# Tuning an antibody against a KTSC domain protein

The starting design was an antibody Fv set against a KTSC domain-containing protein from Salsuginibacillus, with its heavy chain over a target helix and its light chain along the loop that follows. All structures and binding effects described here were computed rather than measured.

Target: MNQNYEPMGSSQIQEVKYDKRTRTLYVKMKNGKTYIHYDVPELEHVSLQSNSEQENYYLTHIYDSYRMRTIEP

Starting design: VH: EVQLVESGGGLVQPGGSLRLSCAASGFTFSVIIDHWVRQAPGKGLEWVAYIDNYSGNAYYADSVKGRFTISADTSKNTAYLQMNSLRAEDTAVYYCARTVYTLDNDPQIHVYWGQGTLVTVSS VL: DIQMTQSPSSLSASVGDRVTITCRASQSISWGLAWYQQKPGKAPKLLIYSADTLASGVPSRFSGSRSGTDFTLTISSLQPEDFATYYCQQRWRYSPWTFGQGTKVEIK

Here is the predicted structure of the unmutated complex.
Amino acid sequence: MNQNYEPMGSSQIQEVKYDKRTRTLYVKMKNGKTYIHYDVPELEHVSLQSNSEQENYYLTHIYDSYRMRTIEP
Amino acid sequence: EVQLVESGGGLVQPGGSLRLSCAASGFTFSVIIDHWVRQAPGKGLEWVAYIDNYSGNAYYADSVKGRFTISADTSKNTAYLQMNSLRAEDTAVYYCARTVYTLDNDPQIHVYWGQGTLVTVSS
Amino acid sequence: DIQMTQSPSSLSASVGDRVTITCRASQSISWGLAWYQQKPGKAPKLLIYSADTLASGVPSRFSGSRSGTDFTLTISSLQPEDFATYYCQQRWRYSPWTFGQGTKVEIK
């Protein structure tokens, strides 16, 4: 998990990981929680990583659009 | 303690203009999307426009494109809807609404609504 | 624009009934679907977002589900305060958001 995470330019999000095989986005929060989003297109992950306002992009495009589960630390 | 208060509605002739305001209070720093949603008498909800207060990006329903402009003044914590070239079919109660995204200890979506302001477009 | 086809347009039910309302999106919106309740003369109230996530303060008798482009709002045991009009709304991407036509839930 941690070895494949990519850092985010965000005050609240520490890093993300995208598993292309399962189309799953993992979002590790600075508070220690991880949010998992299922069935996320690869282009959505690319857009997230390239966006100048990554936290805003995540909240407005991914958070309430893709099914989510939470993993406790 | 969060409140949204609409103002600026009223009676206007076809082809006229109105500017609606949505004054917000009680908000903390968050990712915020301001919306305008209208409801013609006896009809359902129709989304009109939204603006992402952080990016400044705005989006419009086809029925209002080119005639309405949504904007926000973060220093006044106020969103606006400038309505030009008004038509009879624009007659409705106009609600402002605010989507607030939080990521801190309890990440959620909240949608707050005002009470609405009536716009009547009639000769 | 994405069309939201909501059904039924109205229904009559008794307190305690299980009520089901559906919305179909004209194209994929993934899980980007919200449900609202509106009572006469009042602003709408958010019930469910992300198709199946209950909004804060909403009773657990409300639930949402998704099957492809078909979305369902269920009230497991209808209460007197649940007689209202319900709307689905797609919140997908930057494209214009759209509401369904609404479903009026009336006392039988």

Numbering is sequential along each chain. Heavy Val31, Ile33, Tyr101 and Leu103 gathered around target Leu59 and Thr60, while heavy Pro107 lay against target Tyr35 and Tyr63. Light Ser30, Trp31 and Trp92 met the target loop at Ser65 and Tyr66, and light Arg91 formed a salt bridge with target Asp64.

Each step mutated the best design so far, called the parent.

## 1. Heavy L103F and I109V

In CDR-H3, Leu103 touched target Gln12, Met29, Glu55 and Leu59, and Ile109 touched target Tyr63 and Asp64. The predicted effect of L103F with I109V was negligible, so the parent stayed.

Both replacements kept the same partners. Neither the larger ring nor the shorter valine found anything new.

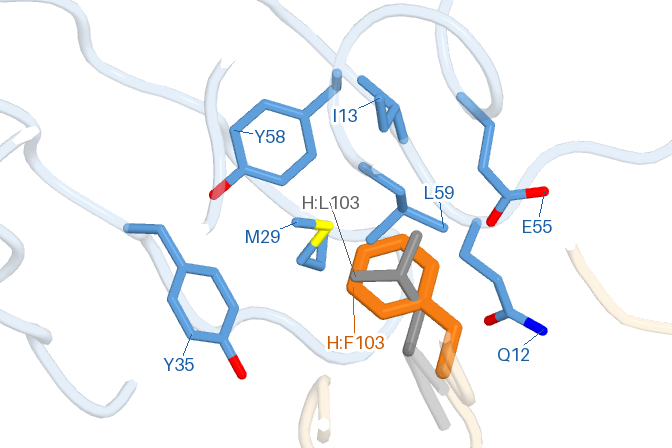
Heavy L103F near target Met29 and Leu59, with the old side chain gray, the new one orange and target residues blue. Here and below, any dashes link polar atoms that lie close in one sampled model; only those that persist from model to model count as bonds in the text.

## 2. Heavy N105D

Asn105, also in CDR-H3, only grazed target Asn31 and Lys33. With N105D in place, the binder was predicted to match the parent, and the mutation was dropped.

Asp105 made a backbone hydrogen bond to target Lys33, while heavy Pro107 lost its packing against target Tyr63. Gain and loss may have cancelled.

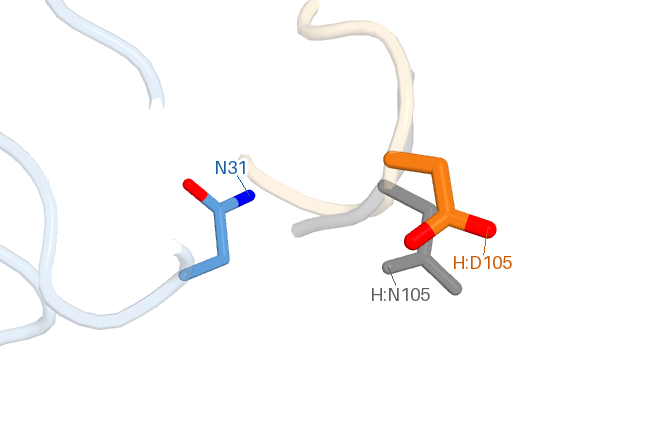
Heavy N105D beside target Asn31.

## 3. Heavy P107I

Pro107 in CDR-H3 rested on target Tyr35 and Tyr63, with a backbone hydrogen bond to the latter. Once P107I was made, the binder was expected to grip far more tightly, and it became the parent.

Ile107 kept those contacts, reached target Leu59 and added a backbone hydrogen bond to target Tyr35. Unlike proline, isoleucine has a backbone NH to donate. That and its nonpolar reach probably helped, even though heavy Asp106 now sat near the like charge of target Glu72.

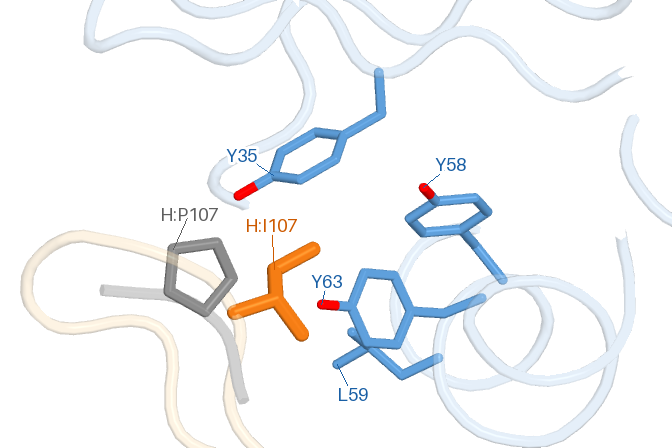
Heavy P107I among target Tyr35, Tyr58, Leu59 and Tyr63.

## 4. Heavy I107G

I107G removed the side chain lying against target Tyr35, Leu59 and Tyr63. In this variant, the modelled interaction was strongly disfavored, so isoleucine stayed.

Gly107 retained only the backbone hydrogen bond to target Tyr63. Glycine has an NH too, so a donor alone seems insufficient. A side chain is probably needed to fill the space and steady the loop.

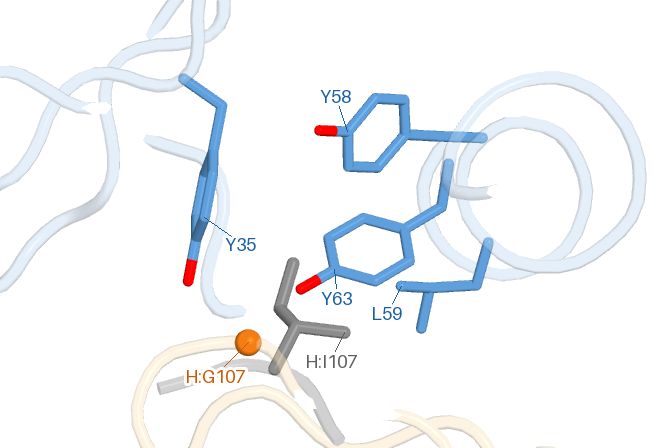
Heavy I107G with target Tyr35, Leu59 and Tyr63.

## 5. Light R93W

Arg93 in CDR-L3 leaned on target His61. Predicted binding stayed put with R93W, and the parent was kept.

Trp93 kept that packing and hydrogen-bonded to the histidine, but neighboring light Tyr94 lost its own contact there. This looked like a trade, and a hydrogen bond gained between heavy Asp52 and target Asn56 did not tip it.

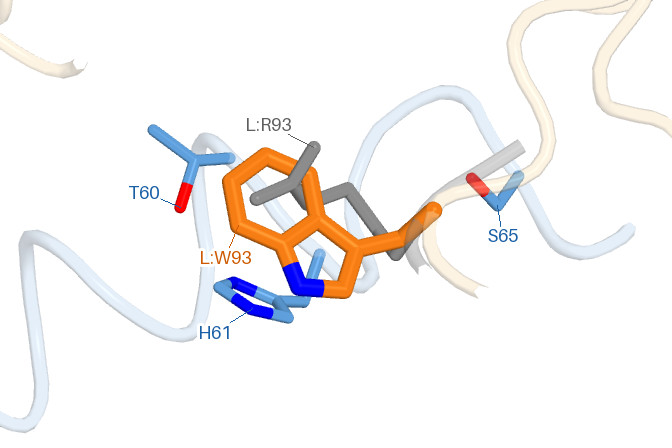
Light R93W near target Thr60, His61 and Ser65.

## 6. Heavy V31I and light W31Y

Heavy Val31 in CDR-H1 touched target Leu59. Light Trp31 in CDR-L1 lay against target Tyr66 and Arg67 and bonded backbone to backbone with target Ser65. The binder bearing V31I and W31Y was predicted to engage about as tightly as the parent, which stayed.

Heavy Ile31 additionally reached target Asn56, to no evident benefit. Light Tyr31 reproduced the tryptophan's contacts, suggesting that a smaller ring sufficed.

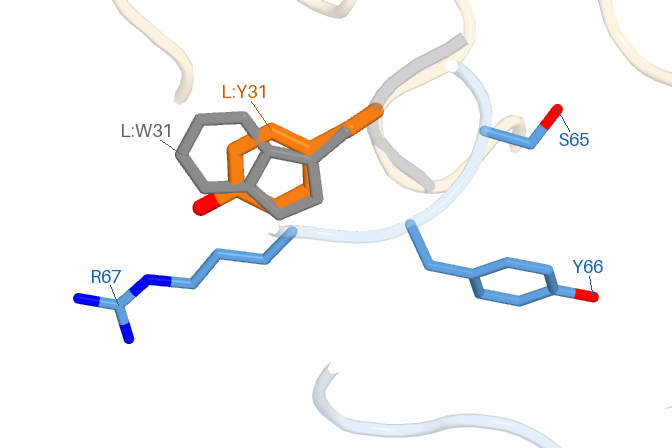
Light W31Y alongside target Ser65, Tyr66 and Arg67.

## 7. Heavy I107E and light G32L

Heavy Ile107 sat among target Tyr35, Leu59 and Tyr63, while light Gly32 in CDR-L1 skimmed target Asp64 and Ser65. The computed effect of I107E with G32L was highly unfavorable, and both were discarded.

The variant could not be placed reliably on the target, so its contacts offer no explanation. A charge in a nonpolar patch or crowding by leucine could each be responsible.

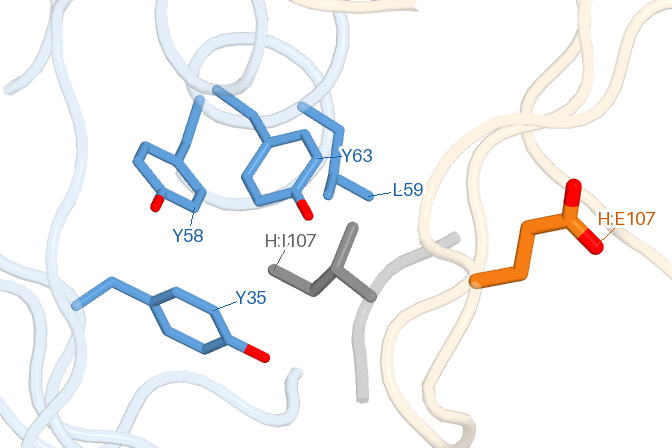
Heavy I107E laid onto the parent's pose, near target Tyr35, Leu59 and Tyr63.

## 8. Light R93Q

R93Q put a neutral amide where arginine had met target His61. With it in place, the binder roughly equalled the parent in predicted binding and was set aside.

Gln93 hydrogen-bonded to target Glu44, Tyr66 and the backbone of His61. Such bonds may do little more than replace those made with water.

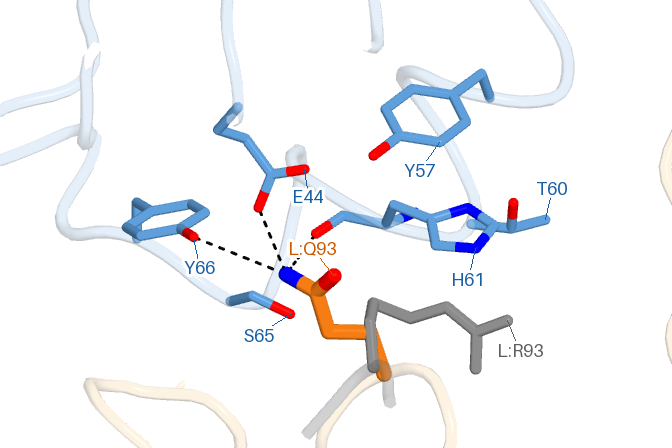
Light R93Q with target Glu44, His61 and Tyr66.

## 9. Heavy D106A and light W31N

Heavy Asp106 in CDR-H3 formed a salt bridge with target Lys33 but lay near target Glu72. Light Trp31 covered target Tyr66 and Arg67. Once D106A and W31N were made, the expected grip was about the same, and neither was kept.

Ala106 shed attraction and repulsion together, perhaps an even exchange. Asn31 preserved the packing and the backbone bond to target Ser65, hinting that this position need not be aromatic.

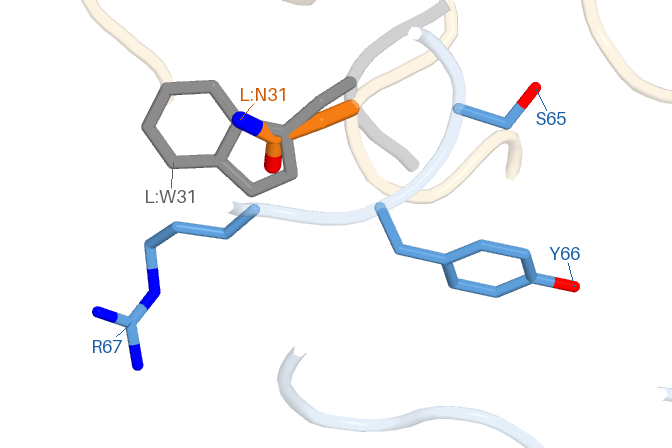
Light W31N next to target Ser65, Tyr66 and Arg67.

## 10. Heavy I107P with light W31Y and G32A

Heavy Ile107 touched target Tyr35, Leu59 and Tyr63, light Trp31 met target Tyr66 and Arg67, and light Gly32 hardly reached the target. Under I107P, W31Y and G32A, the modelled interaction was essentially unaffected, so the parent remained.

Proline lost the backbone bond to target Tyr35 but this time reached Leu59, and light Ala32 settled against target Ser65. Given how far proline trailed isoleucine in step 3, the light mutations may have compensated, though neither was isolated.

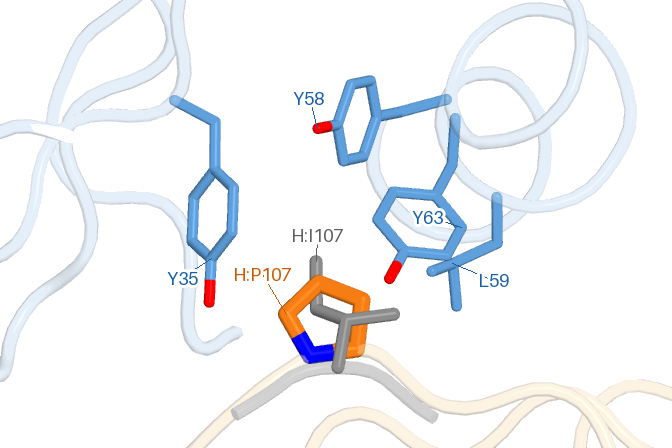
Heavy I107P amid target Tyr35, Tyr58, Leu59 and Tyr63.

## 11. Heavy Y54F

Tyr54 in CDR-H2 touched target Met8, Glu53 and Asn56 and hydrogen-bonded to the glutamate. Predicted binding held steady with Y54F, and tyrosine was retained.

Phe54 lost the hydrogen bond and the methionine contact but still lay against target Glu53 and Asn56. The hydroxyl apparently contributed little.

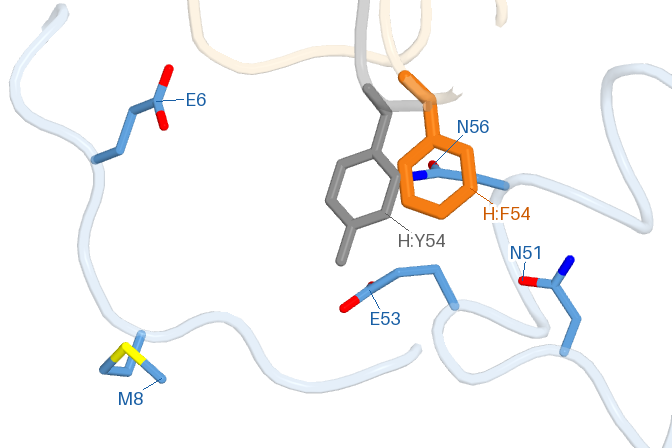
Heavy Y54F near target Met8, Glu53 and Asn56.

## 12. Heavy Y101F

Tyr101 in CDR-H3 rested on target Leu59 and Thr60. The binder bearing Y101F was computed to engage about as tightly as the parent, which was kept.

Phe101 touched the same helix residues, suggesting that the ring did the work in this parent.

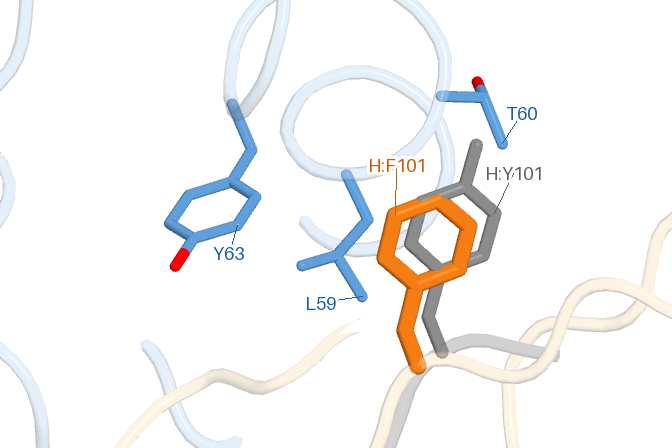
Heavy Y101F beside target Leu59, Thr60 and Tyr63.

## 13. Heavy L103I and I109L with light W31Y

Heavy Leu103 contacted target Gln12, Glu55 and Leu59, heavy Ile109 met target Tyr63 and Asp64, and light Trp31 lay along target Ser65 to Arg67. The predicted effect of L103I, I109L and W31Y was favorable, and all three entered the parent.

Ile103 exchanged target Leu59 for Met29, Leu109 kept only target Asp64, and Tyr31 preserved the old contacts. The unchanged heavy Tyr101 gained packing against target Tyr63 and a hydrogen bond to target Asp64. Altered branching may have let CDR-H3 seat better, but no single mutation can take the credit.

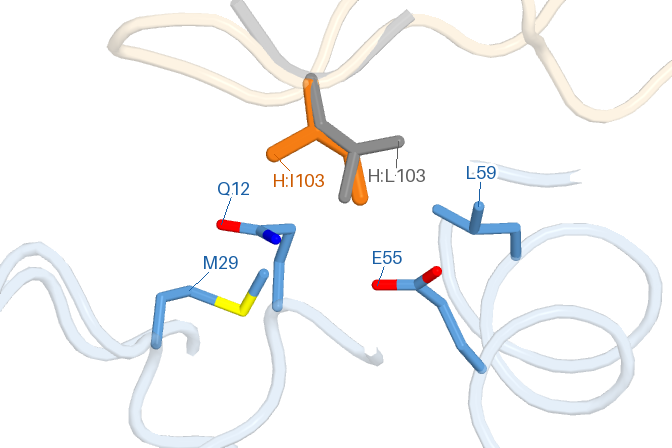
Heavy L103I among target Gln12, Met29, Glu55 and Leu59.

## 14. Heavy Y54F and L109S

Tyr54 touched target Pro7, Glu53 and Asn56, and Leu109 pressed on target Asp64. With Y54F and L109S in place, the binder was predicted to underperform the parent and was dropped.

Phe54 still packed without its hydrogen bond, Ser109 scarcely reached target Asp64, and heavy Val31 lost target Asn56. Since Y54F alone had been neutral in an earlier parent, lost bulk at heavy 109 is the likelier cause.

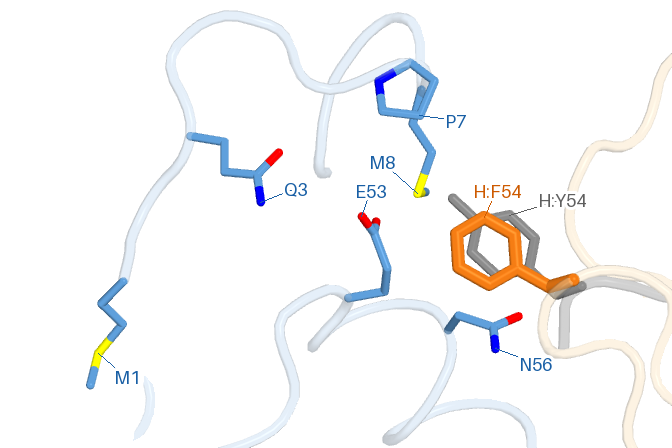
Heavy Y54F with target Pro7, Met8, Glu53 and Asn56.

## 15. Light G32A and R93S

Gly32 brushed target Asp64 and Ser65. Arg93 now formed a salt bridge with target Glu44, touched His61 and hydrogen-bonded to Tyr66. Predicted binding went up with G32A and R93S, and both were carried forward.

Ala32 packed against target Ser65, while Ser93 kept only target His61. Light Tyr94 gained hydrogen bonds to target Glu44 and Tyr57, although heavy Tyr54 lost its bond to target Glu53. Plausibly the methyl filled a small gap while serine made room for Tyr94, but their shares cannot be separated.

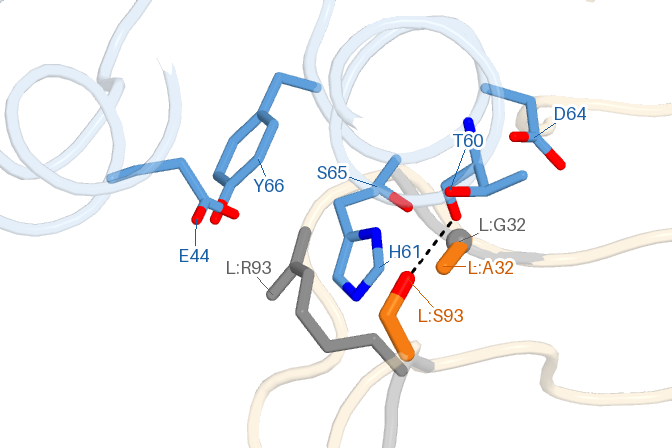
Light R93S and G32A near target Glu44, His61, Asp64 and Ser65.

## 16. Heavy Y54L with light S50D and S93D

Heavy Tyr54 lay against target Glu53 and Asn56, light Ser50 in CDR-L2 hydrogen-bonded to the backbone of target Asp64, and light Ser93 touched target His61. Under Y54L, S50D and S93D, the modelled interaction was disfavored, and the parent stayed.

Leu54 kept the same partners. Asp50 bonded to the backbone of target Ser65 and Tyr66 but sat against Asp64, while Asp93 lay near target Glu44. Repulsion between acids is a reasonable guess, though losing the ring at heavy 54 may also have mattered.

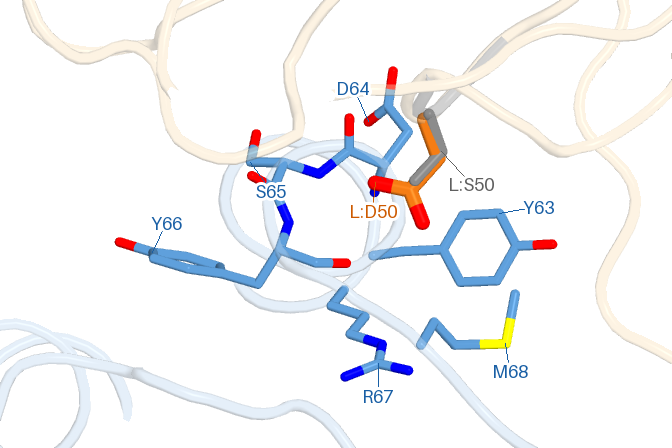
Light S50D beside target Asp64, Ser65 and Tyr66.

## The resulting design and what the target wants

The best design came from step 15 and was predicted to bind far better than the start. It carried heavy L103I, P107I and I109L with light W31Y, G32A and R93S.

Final design: VH: EVQLVESGGGLVQPGGSLRLSCAASGFTFSVIIDHWVRQAPGKGLEWVAYIDNYSGNAYYADSVKGRFTISADTSKNTAYLQMNSLRAEDTAVYYCARTVYTIDNDIQLHVYWGQGTLVTVSS VL: DIQMTQSPSSLSASVGDRVTITCRASQSISYALAWYQQKPGKAPKLLIYSADTLASGVPSRFSGSRSGTDFTLTISSLQPEDFATYYCQQRWSYSPWTFGQGTKVEIK

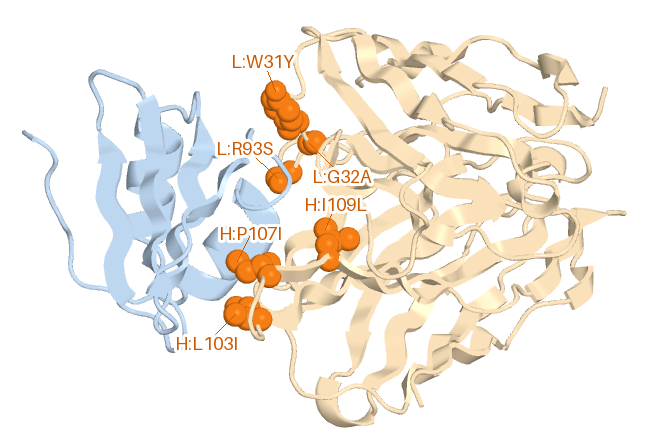
The final complex, with the target pale blue, the binder pale orange and side chains that differ from the start as orange spheres.

Most clearly, the predictions favor isoleucine at heavy 107, filling the patch of target Tyr35, Tyr58, Leu59 and Tyr63 while making backbone hydrogen bonds. Around it, they favor aliphatic side chains at heavy 103 and 109, with rings at heavy 54 and 101 along the target helix.

On the light chain, the favored design holds target Asp64 through Ser50 and Arg91. Light 31 bonds to target Ser65 through its backbone and tolerated several side chains. Alanine at light 32 was favored together with serine at light 93, with light Tyr94 reaching target Glu44 and Tyr57.

The predictions argue against glycine at heavy 107. Less certainly, because the mutations came in combinations, they discourage charge there, bulk at light 32, a small polar residue at heavy 109, and acids facing target Glu44 or Asp64. Extra side-chain hydrogen bonds alone did little, and the predicted gains came with changes in nonpolar fit.